The target is a leucine-rich repeat domain-containing protein from Aeromonas: MPSRSGVEIYSWDVKDITPLESISNLEYLGLQCEFTKAPDFSKLKKLKVLKLFWRPKAKTIFSCDELNLLNIVNYPSENLKELNRMSLLRRLQLTSRKIKSLSGIEELSSLSILDLADCPKLEDLSGIDKCQQIEIVEIENCKRVYDIAILSELKNLKKN

The starting binder is a 120-residue nanobody: DVQLVESGGGLVQAGGSLRLSCAASGFTISRNDMYWGRQAPGKGREWVSGIFLGIDYTAYASSVKGRFTISRDNAKNTLYLQMNNLKPEDTALYYCAKQERSSGRFIHYWGQGTQVTVSS

Computed backbone of the complex, before any changes:
Amino acid sequence: MPSRSGVEIYSWDVKDITPLESISNLEYLGLQCEFTKAPDFSKLKKLKVLKLFWRPKAKTIFSCDELNLLNIVNYPSENLKELNRMSLLRRLQLTSRKIKSLSGIEELSSLSILDLADCPKLEDLSGIDKCQQIEIVEIENCKRVYDIAILSELKNLKKN
Amino acid sequence: DVQLVESGGGLVQAGGSLRLSCAASGFTISRNDMYWGRQAPGKGREWVSGIFLGIDYTAYASSVKGRFTISRDNAKNTLYLQMNNLKPEDTALYYCAKQERSSGRFIHYWGQGTQVTVSS
């Protein structure tokens, strides 16, 4: 009977989330706060679901190689190469003012759901065909992505 | 429009059980992250449980883990919360929520709630 603990923080006044390190069985973490102090997220060994607004102290999330779901508001990189350790990730959801390409997506070998919103610098979907497990692609307000022909190469794609 | 209607609350003795339902319309629950929350008299809103699209995981606040179970019936577009071994501290207005997809934010849409009262 595994413990399935989750925490959500909705307070913009919370600046220090280092106490989360003491929750050894934490499987879900949702962060809507502007923290400036954080634990090493990779030490949360049971963490499977992470949703957060990007903050500079969140960098260690890229070492969380057992995540199944990652949702990042304002993803900080120009591509997906920082996610290269997340071979178990089944769902990626992001917004980003900086992402220009999906380069690195080929390492996300378990990816089933890709949800991209408000990515004005994303130029195309090149590389997505390397993720044949994808069943759902959601794209919203990504103004430079106008050619979606590559999606026809995804044999498991389901209608939205 | 999105509508969430909770039901199944009531008065129950400590140690008892209730099953809450949340009937959803205007969207498909299987394509959304869904949550239960509660608000006790004189207290702030507390997240209780979540169930997440595409990964078949459920999570619980520490105060209810082992006693509460979140589930869904996709054919009925309905979310459930099974509450066992209820305690007076579980007395609250219970409501379900979906996470809205929006530009740059996690936004939750909440139902009106169903009252659970646990007597000692």

The site lies mostly on the target's strands, running from an N-terminal stretch (R4, E8, Y10), across a patch of hydrophobic and basic residues (Y28, V49, K51, L69, R91), to an acidic cluster (D115, E138, E140). Numbering is sequential along each chain and follows no antibody scheme. All structures and changes in binding here are computed, not measured. Each variant is built on and compared with the baseline, the best design so far.

The first variant combines I55Y and R101S. In CDR2, I55 rests against target N68, L69 and R90, while R101 in CDR3 forms salt bridges with target D115 and E140. In a word, the prediction is worse. Y55 keeps only the R90 contact, and S101 has just a backbone hydrogen bond to target Q93. Either change could be responsible, and neither is kept.

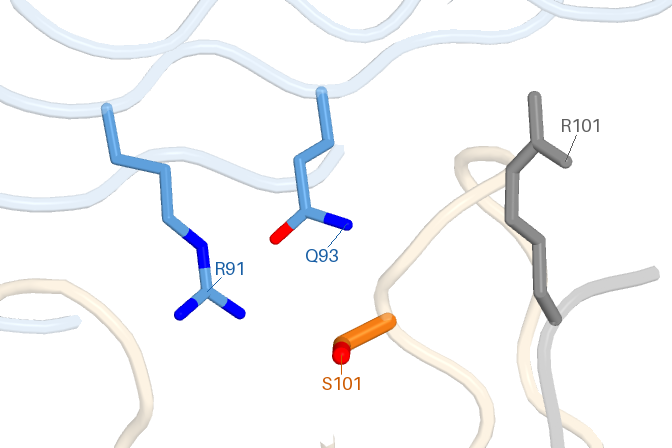
R101S near target R91 and Q93, with the old side chain gray, the new one orange and target residues blue. Each close-up shows one of several predicted models, with close polar atoms joined by dashes; the discussion ignores those that don't recur across predictions.

Y57F removes the hydroxyl from a CDR2 ring that leans on target K48. This variant is a better predicted binder than the baseline. F57 touches target R4, E27, Y28 and V49 as well as K48, suggesting that a ring with no polar tip to satisfy settles more fully into this patch. Y57F is carried forward.

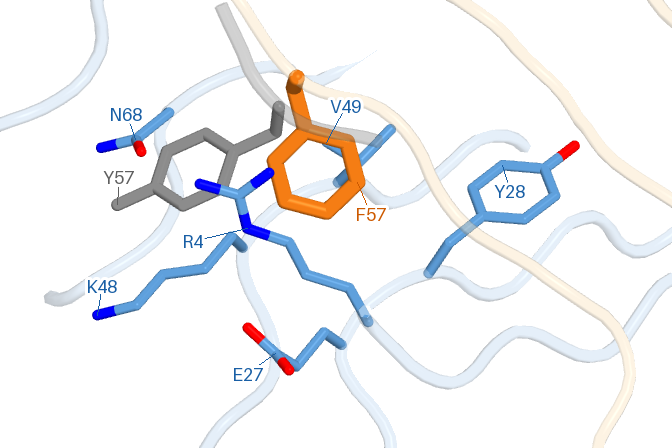
Y57F among target R4, E27, Y28, K48 and V49.

T58E and S102I alter two marginal contacts: T58 grazes target R4, and S102 grazes target D118 and E140. Make both changes and predicted binding goes up. E58 forms a salt bridge with R4, while I102 has no stable partner. The charge pair is a plausible reason, though neither change is tested alone. Both join the baseline.

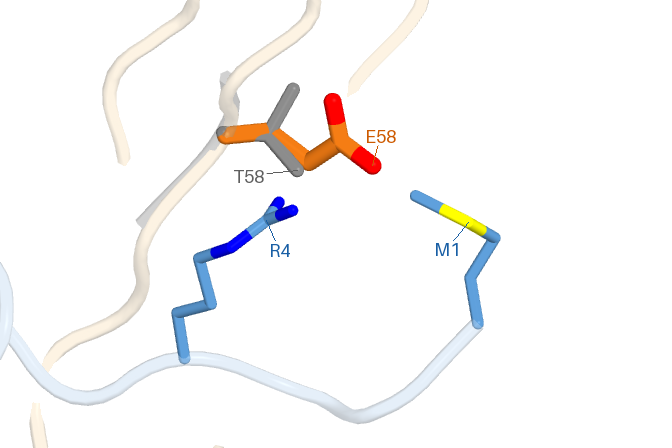
T58E beside target M1 and R4.

L53A trims a CDR2 residue whose backbone hydrogen-bonds to target R91. The predicted effect is best summed up as neutral. A53 retains that bond, so the leucine side chain seems to add little. The baseline keeps L53.

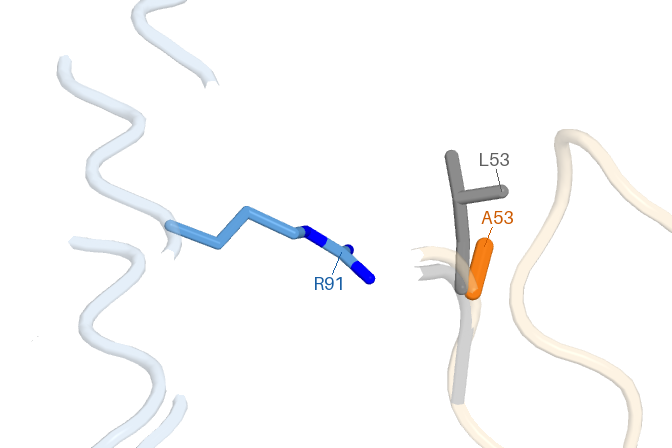
L53A beside target R91.

Q99L and F106Q both fall in CDR3. Q99 hydrogen-bonds to target Y10 and K51, and F106 lies against target Y10, Q32, K51, L52, N71 and V73. The variant is modelled as about as good a binder as the baseline. L99 rests on Y10, while Q106 keeps the V73 contact and a backbone bond to Q32, and adds a hydrogen bond to N71. The new interactions may offset the lost ring packing. Neither change is adopted.

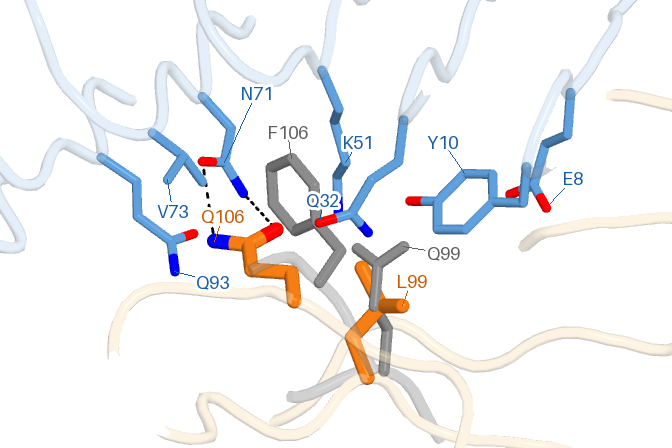
Q99L and F106Q with target Y10, Q32, K51, N71 and V73.

D33L comes paired with R105G. D33 in CDR1 forms salt bridges with target K51 and R91, whereas R105 in CDR3 only brushes target Q32 and V73. With these changes, predicted binding drops sharply. L33 touches target L69, but both salt bridges vanish, as does the hydrogen bond from binder Y35 to K51. G105 remains peripheral. The likely cost is leaving two positive target side chains without their countercharge. The baseline stands.

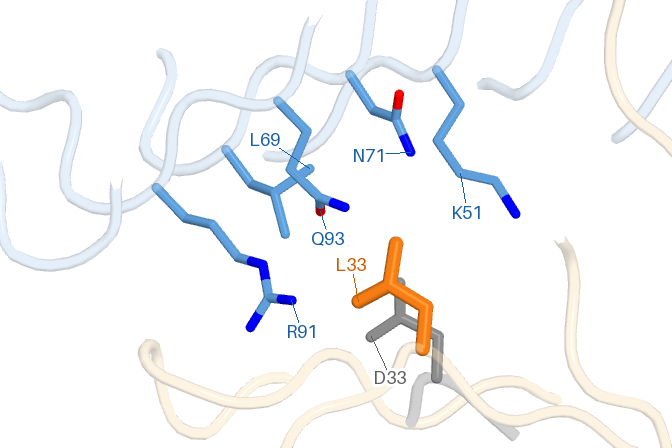
D33L with target K51, L69 and R91.

R105G is next combined with I107A, replacing the lightly touching arginine and a CDR3 isoleucine with no lasting target contact. The computed verdict is neutral. G105 skims target Q32, F53 and V73, and A107 finds no partner. Neither is kept, but tolerance of glycine here points to D33L as the source of the preceding loss.

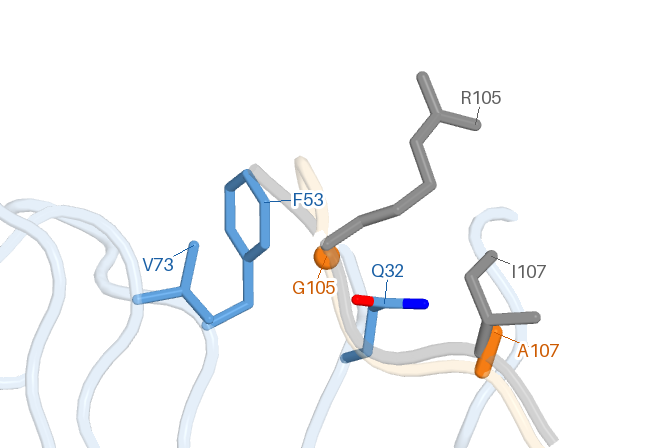
R105G and I107A near target Q32, F53 and V73.

F52W and L53V change neighbours in CDR2. F52 sits against target Y28, V49, K51 and L69, and L53 makes its backbone bond to target R91. This variant is expected to bind about as well as the baseline. V53 keeps the bond, and W52 still covers Y28, V49 and L69, although both it and binder D33 lose their hold on K51. Preserved hydrophobic packing may explain why the larger ring is tolerated. The baseline is unchanged.

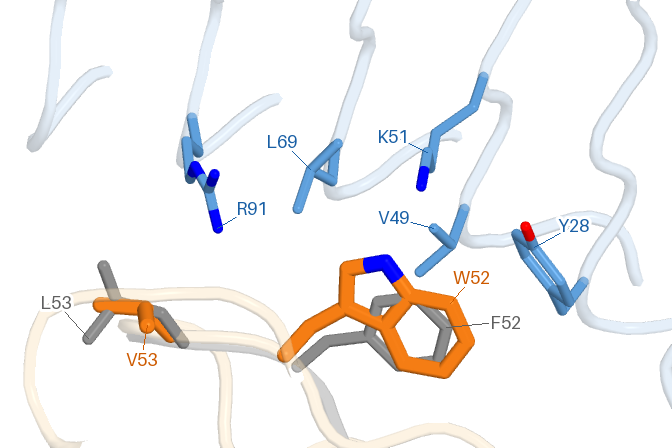
F52W and L53V with target Y28, V49, K51, L69 and R91.

I55V shortens a side chain that touches target L69 and R90. Make this change and predicted binding stays put. V55 contacts target N68 and L69, so a smaller aliphatic group appears sufficient. I55 remains in the baseline.

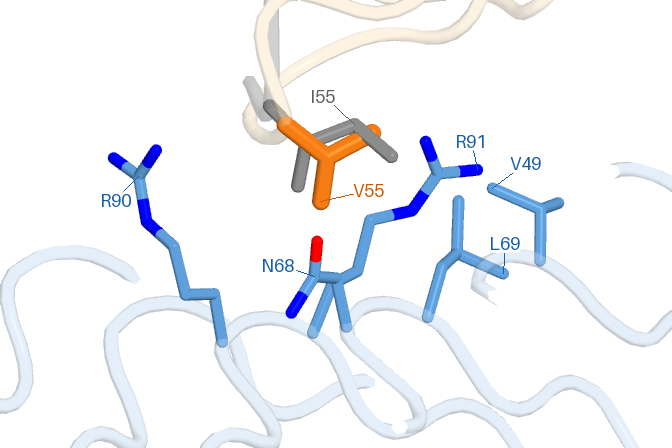
I55V near target N68, L69 and R90.

G54R puts a long, charged side chain on a CDR2 position that scarcely reaches target R90 and I113. The predicted result, in a word, is neutral. R54 lies along target I113 and I136 and forms a salt bridge with target E135. The added contacts bring no evident gain, perhaps because ordering and desolvating an arginine has its own cost. G54 stays.

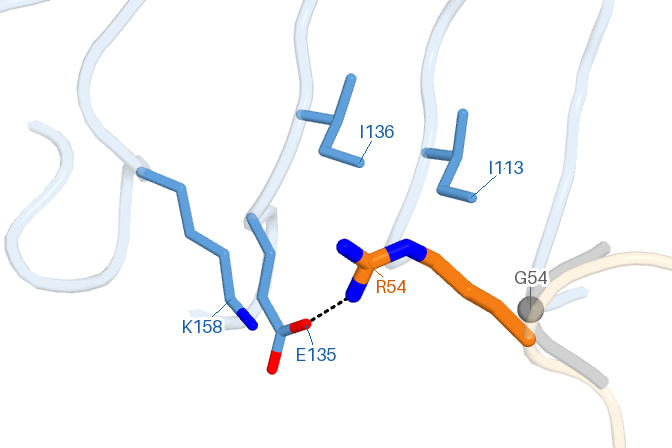
G54R with target I113, E135 and I136.

F52L and F57L replace two CDR2 rings that share target Y28 and V49. F52 also reaches target K51 and L69, and F57 reaches target R4, E27 and K48. The variant is a far worse predicted binder than the baseline. The leucines keep Y28 and V49 but lose K51, L69, E27 and K48, and the salt bridge from binder E58 to R4 breaks. Broad rings probably fill this surface and support the surrounding loop better, though the share of each is unknown. Both phenylalanines stay.

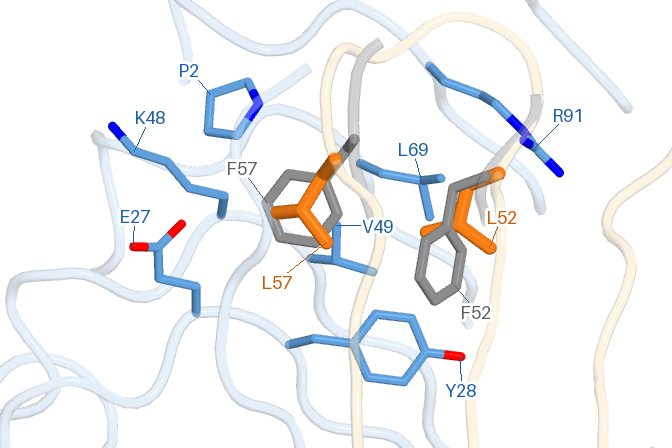
F52L and F57L with target E27, Y28, K48, V49 and L69.

L53A returns alongside H108R. L53 has its backbone bond to target R91, while H108 in CDR3 hydrogen-bonds to target E8 and rests on target Y10. Make the pair of changes and predicted binding rises. A53 keeps its bond, and R108 forms a salt bridge with E8 while both touching and hydrogen-bonding to Y10. Since L53A alone is neutral, the gain likely comes from arginine's reach and positive charge. Both changes are carried forward.

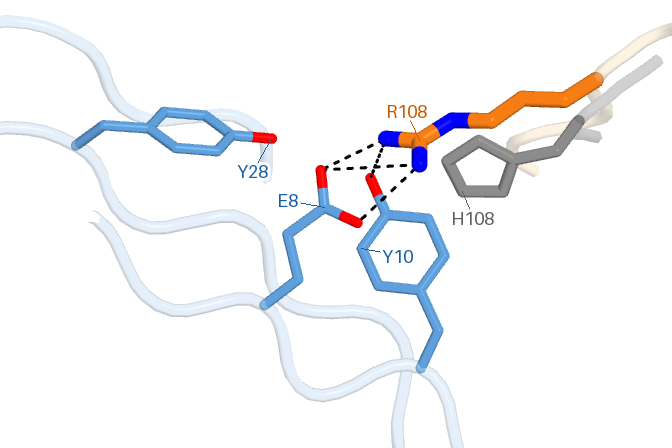
H108R with target E8, Y10 and Y28.

I55L moves the branch point of a side chain that now touches only target L69. The prediction comes out neutral. L55 also reaches target N68 and R90, yet isoleucine, valine and leucine look interchangeable here. The baseline retains I55.

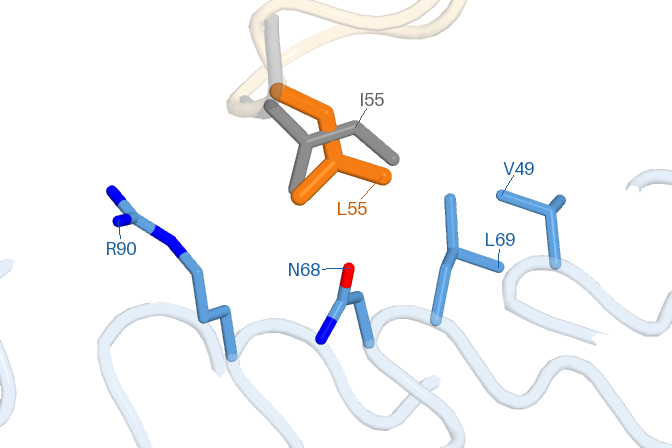
I55L near target N68, L69 and R90.

R101H replaces an arginine that now pairs with target D115, E138 and E140. This variant is computed to be about as good a binder as the baseline. H101 gives up those salt bridges and instead touches and hydrogen-bonds to target Q93. The bridges may be worth less than they appear, or the new contact may compensate. R101 is retained.

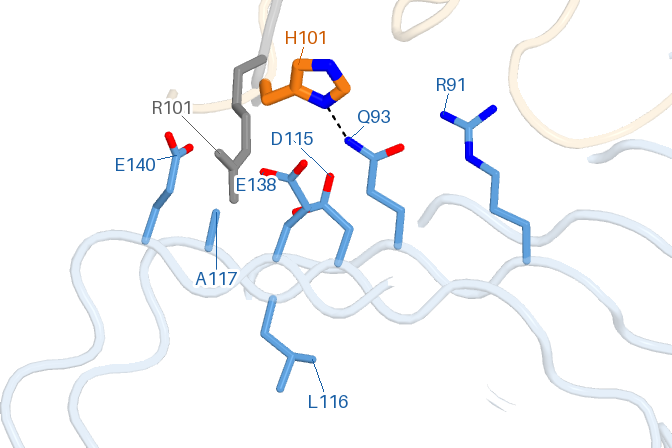
R101H with target Q93, D115, E138 and E140.

A53D introduces an acid where the binder's backbone bonds to target R91. With this change, predicted binding holds steady. D53 makes the same bond and no salt bridge to R91, again suggesting that the backbone is what counts here. A53 stays.

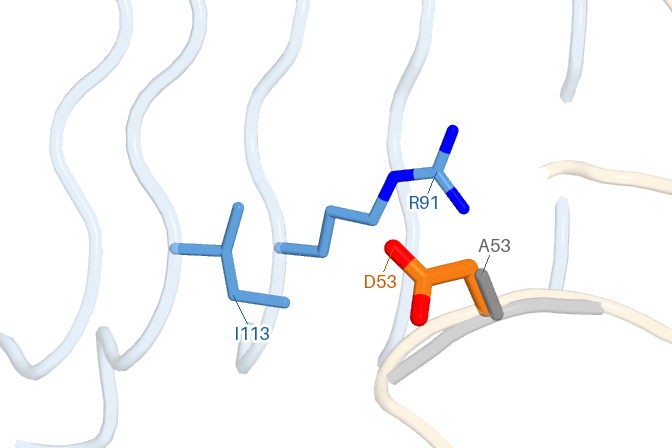
A53D near target R91 and I113.

R31F and R108Q replace two arginines. R31 in CDR1 only grazes target I136, while R108 engages target E8 and Y10. In a word, predicted binding is worse. F31 finds no stable contact, and Q108 hardly reaches E8 or Y10. Losing the interactions at 108 is the likelier cause, although R31F is not tested separately. Neither change is kept.

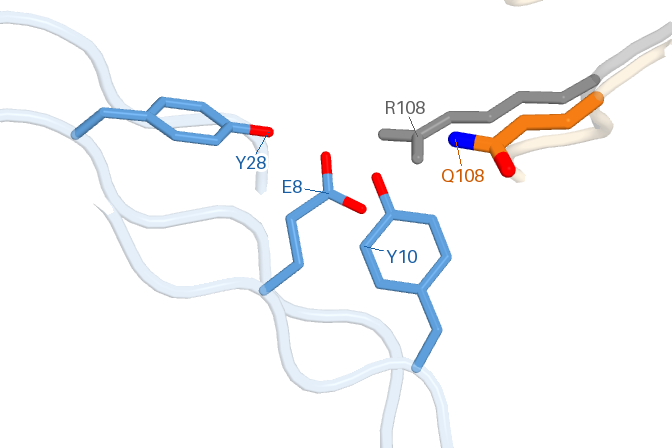
R108Q with target E8, Y10 and Y28.

The best design overall carries L53A, Y57F, T58E, S102I and H108R. It has a confidently modelled interface and is predicted to bind far better than the start: DVQLVESGGGLVQAGGSLRLSCAASGFTISRNDMYWGRQAPGKGREWVSGIFAGIDFEAYASSVKGRFTISRDNAKNTLYLQMNNLKPEDTALYYCAKQERISGRFIRYWGQGTQVTVSS

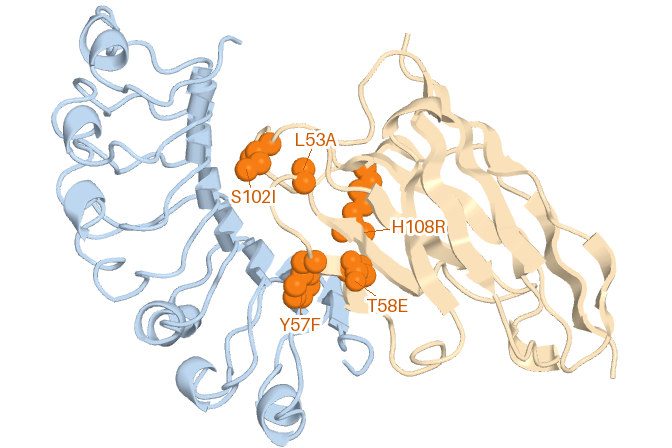
The final complex, with the target pale blue, the binder pale orange and side chains that differ from the start as orange spheres.

Against this target, the predictions favor aromatic packing combined with well-placed charges. Binder positions 52 and 57 want rings over target Y28 and V49: phenylalanine or tryptophan at 52, and phenylalanine over tyrosine at 57. The favored charges are binder D33 facing target K51 and R91, binder R108 facing target E8 and Y10, and probably binder E58 facing target R4. Binder Y35, W47, Y60 and K65 also line the interface but are not varied.

Other binder positions allow more freedom. Position 53 accepts varied side chains, 55 accepts branched aliphatic ones, 101 accepts histidine, and 106 accepts glutamine when paired with Q99L. The predictions argue against a hydrophobic replacement for D33, leucines at both 52 and 57, I55Y together with R101S, and R108Q together with R31F.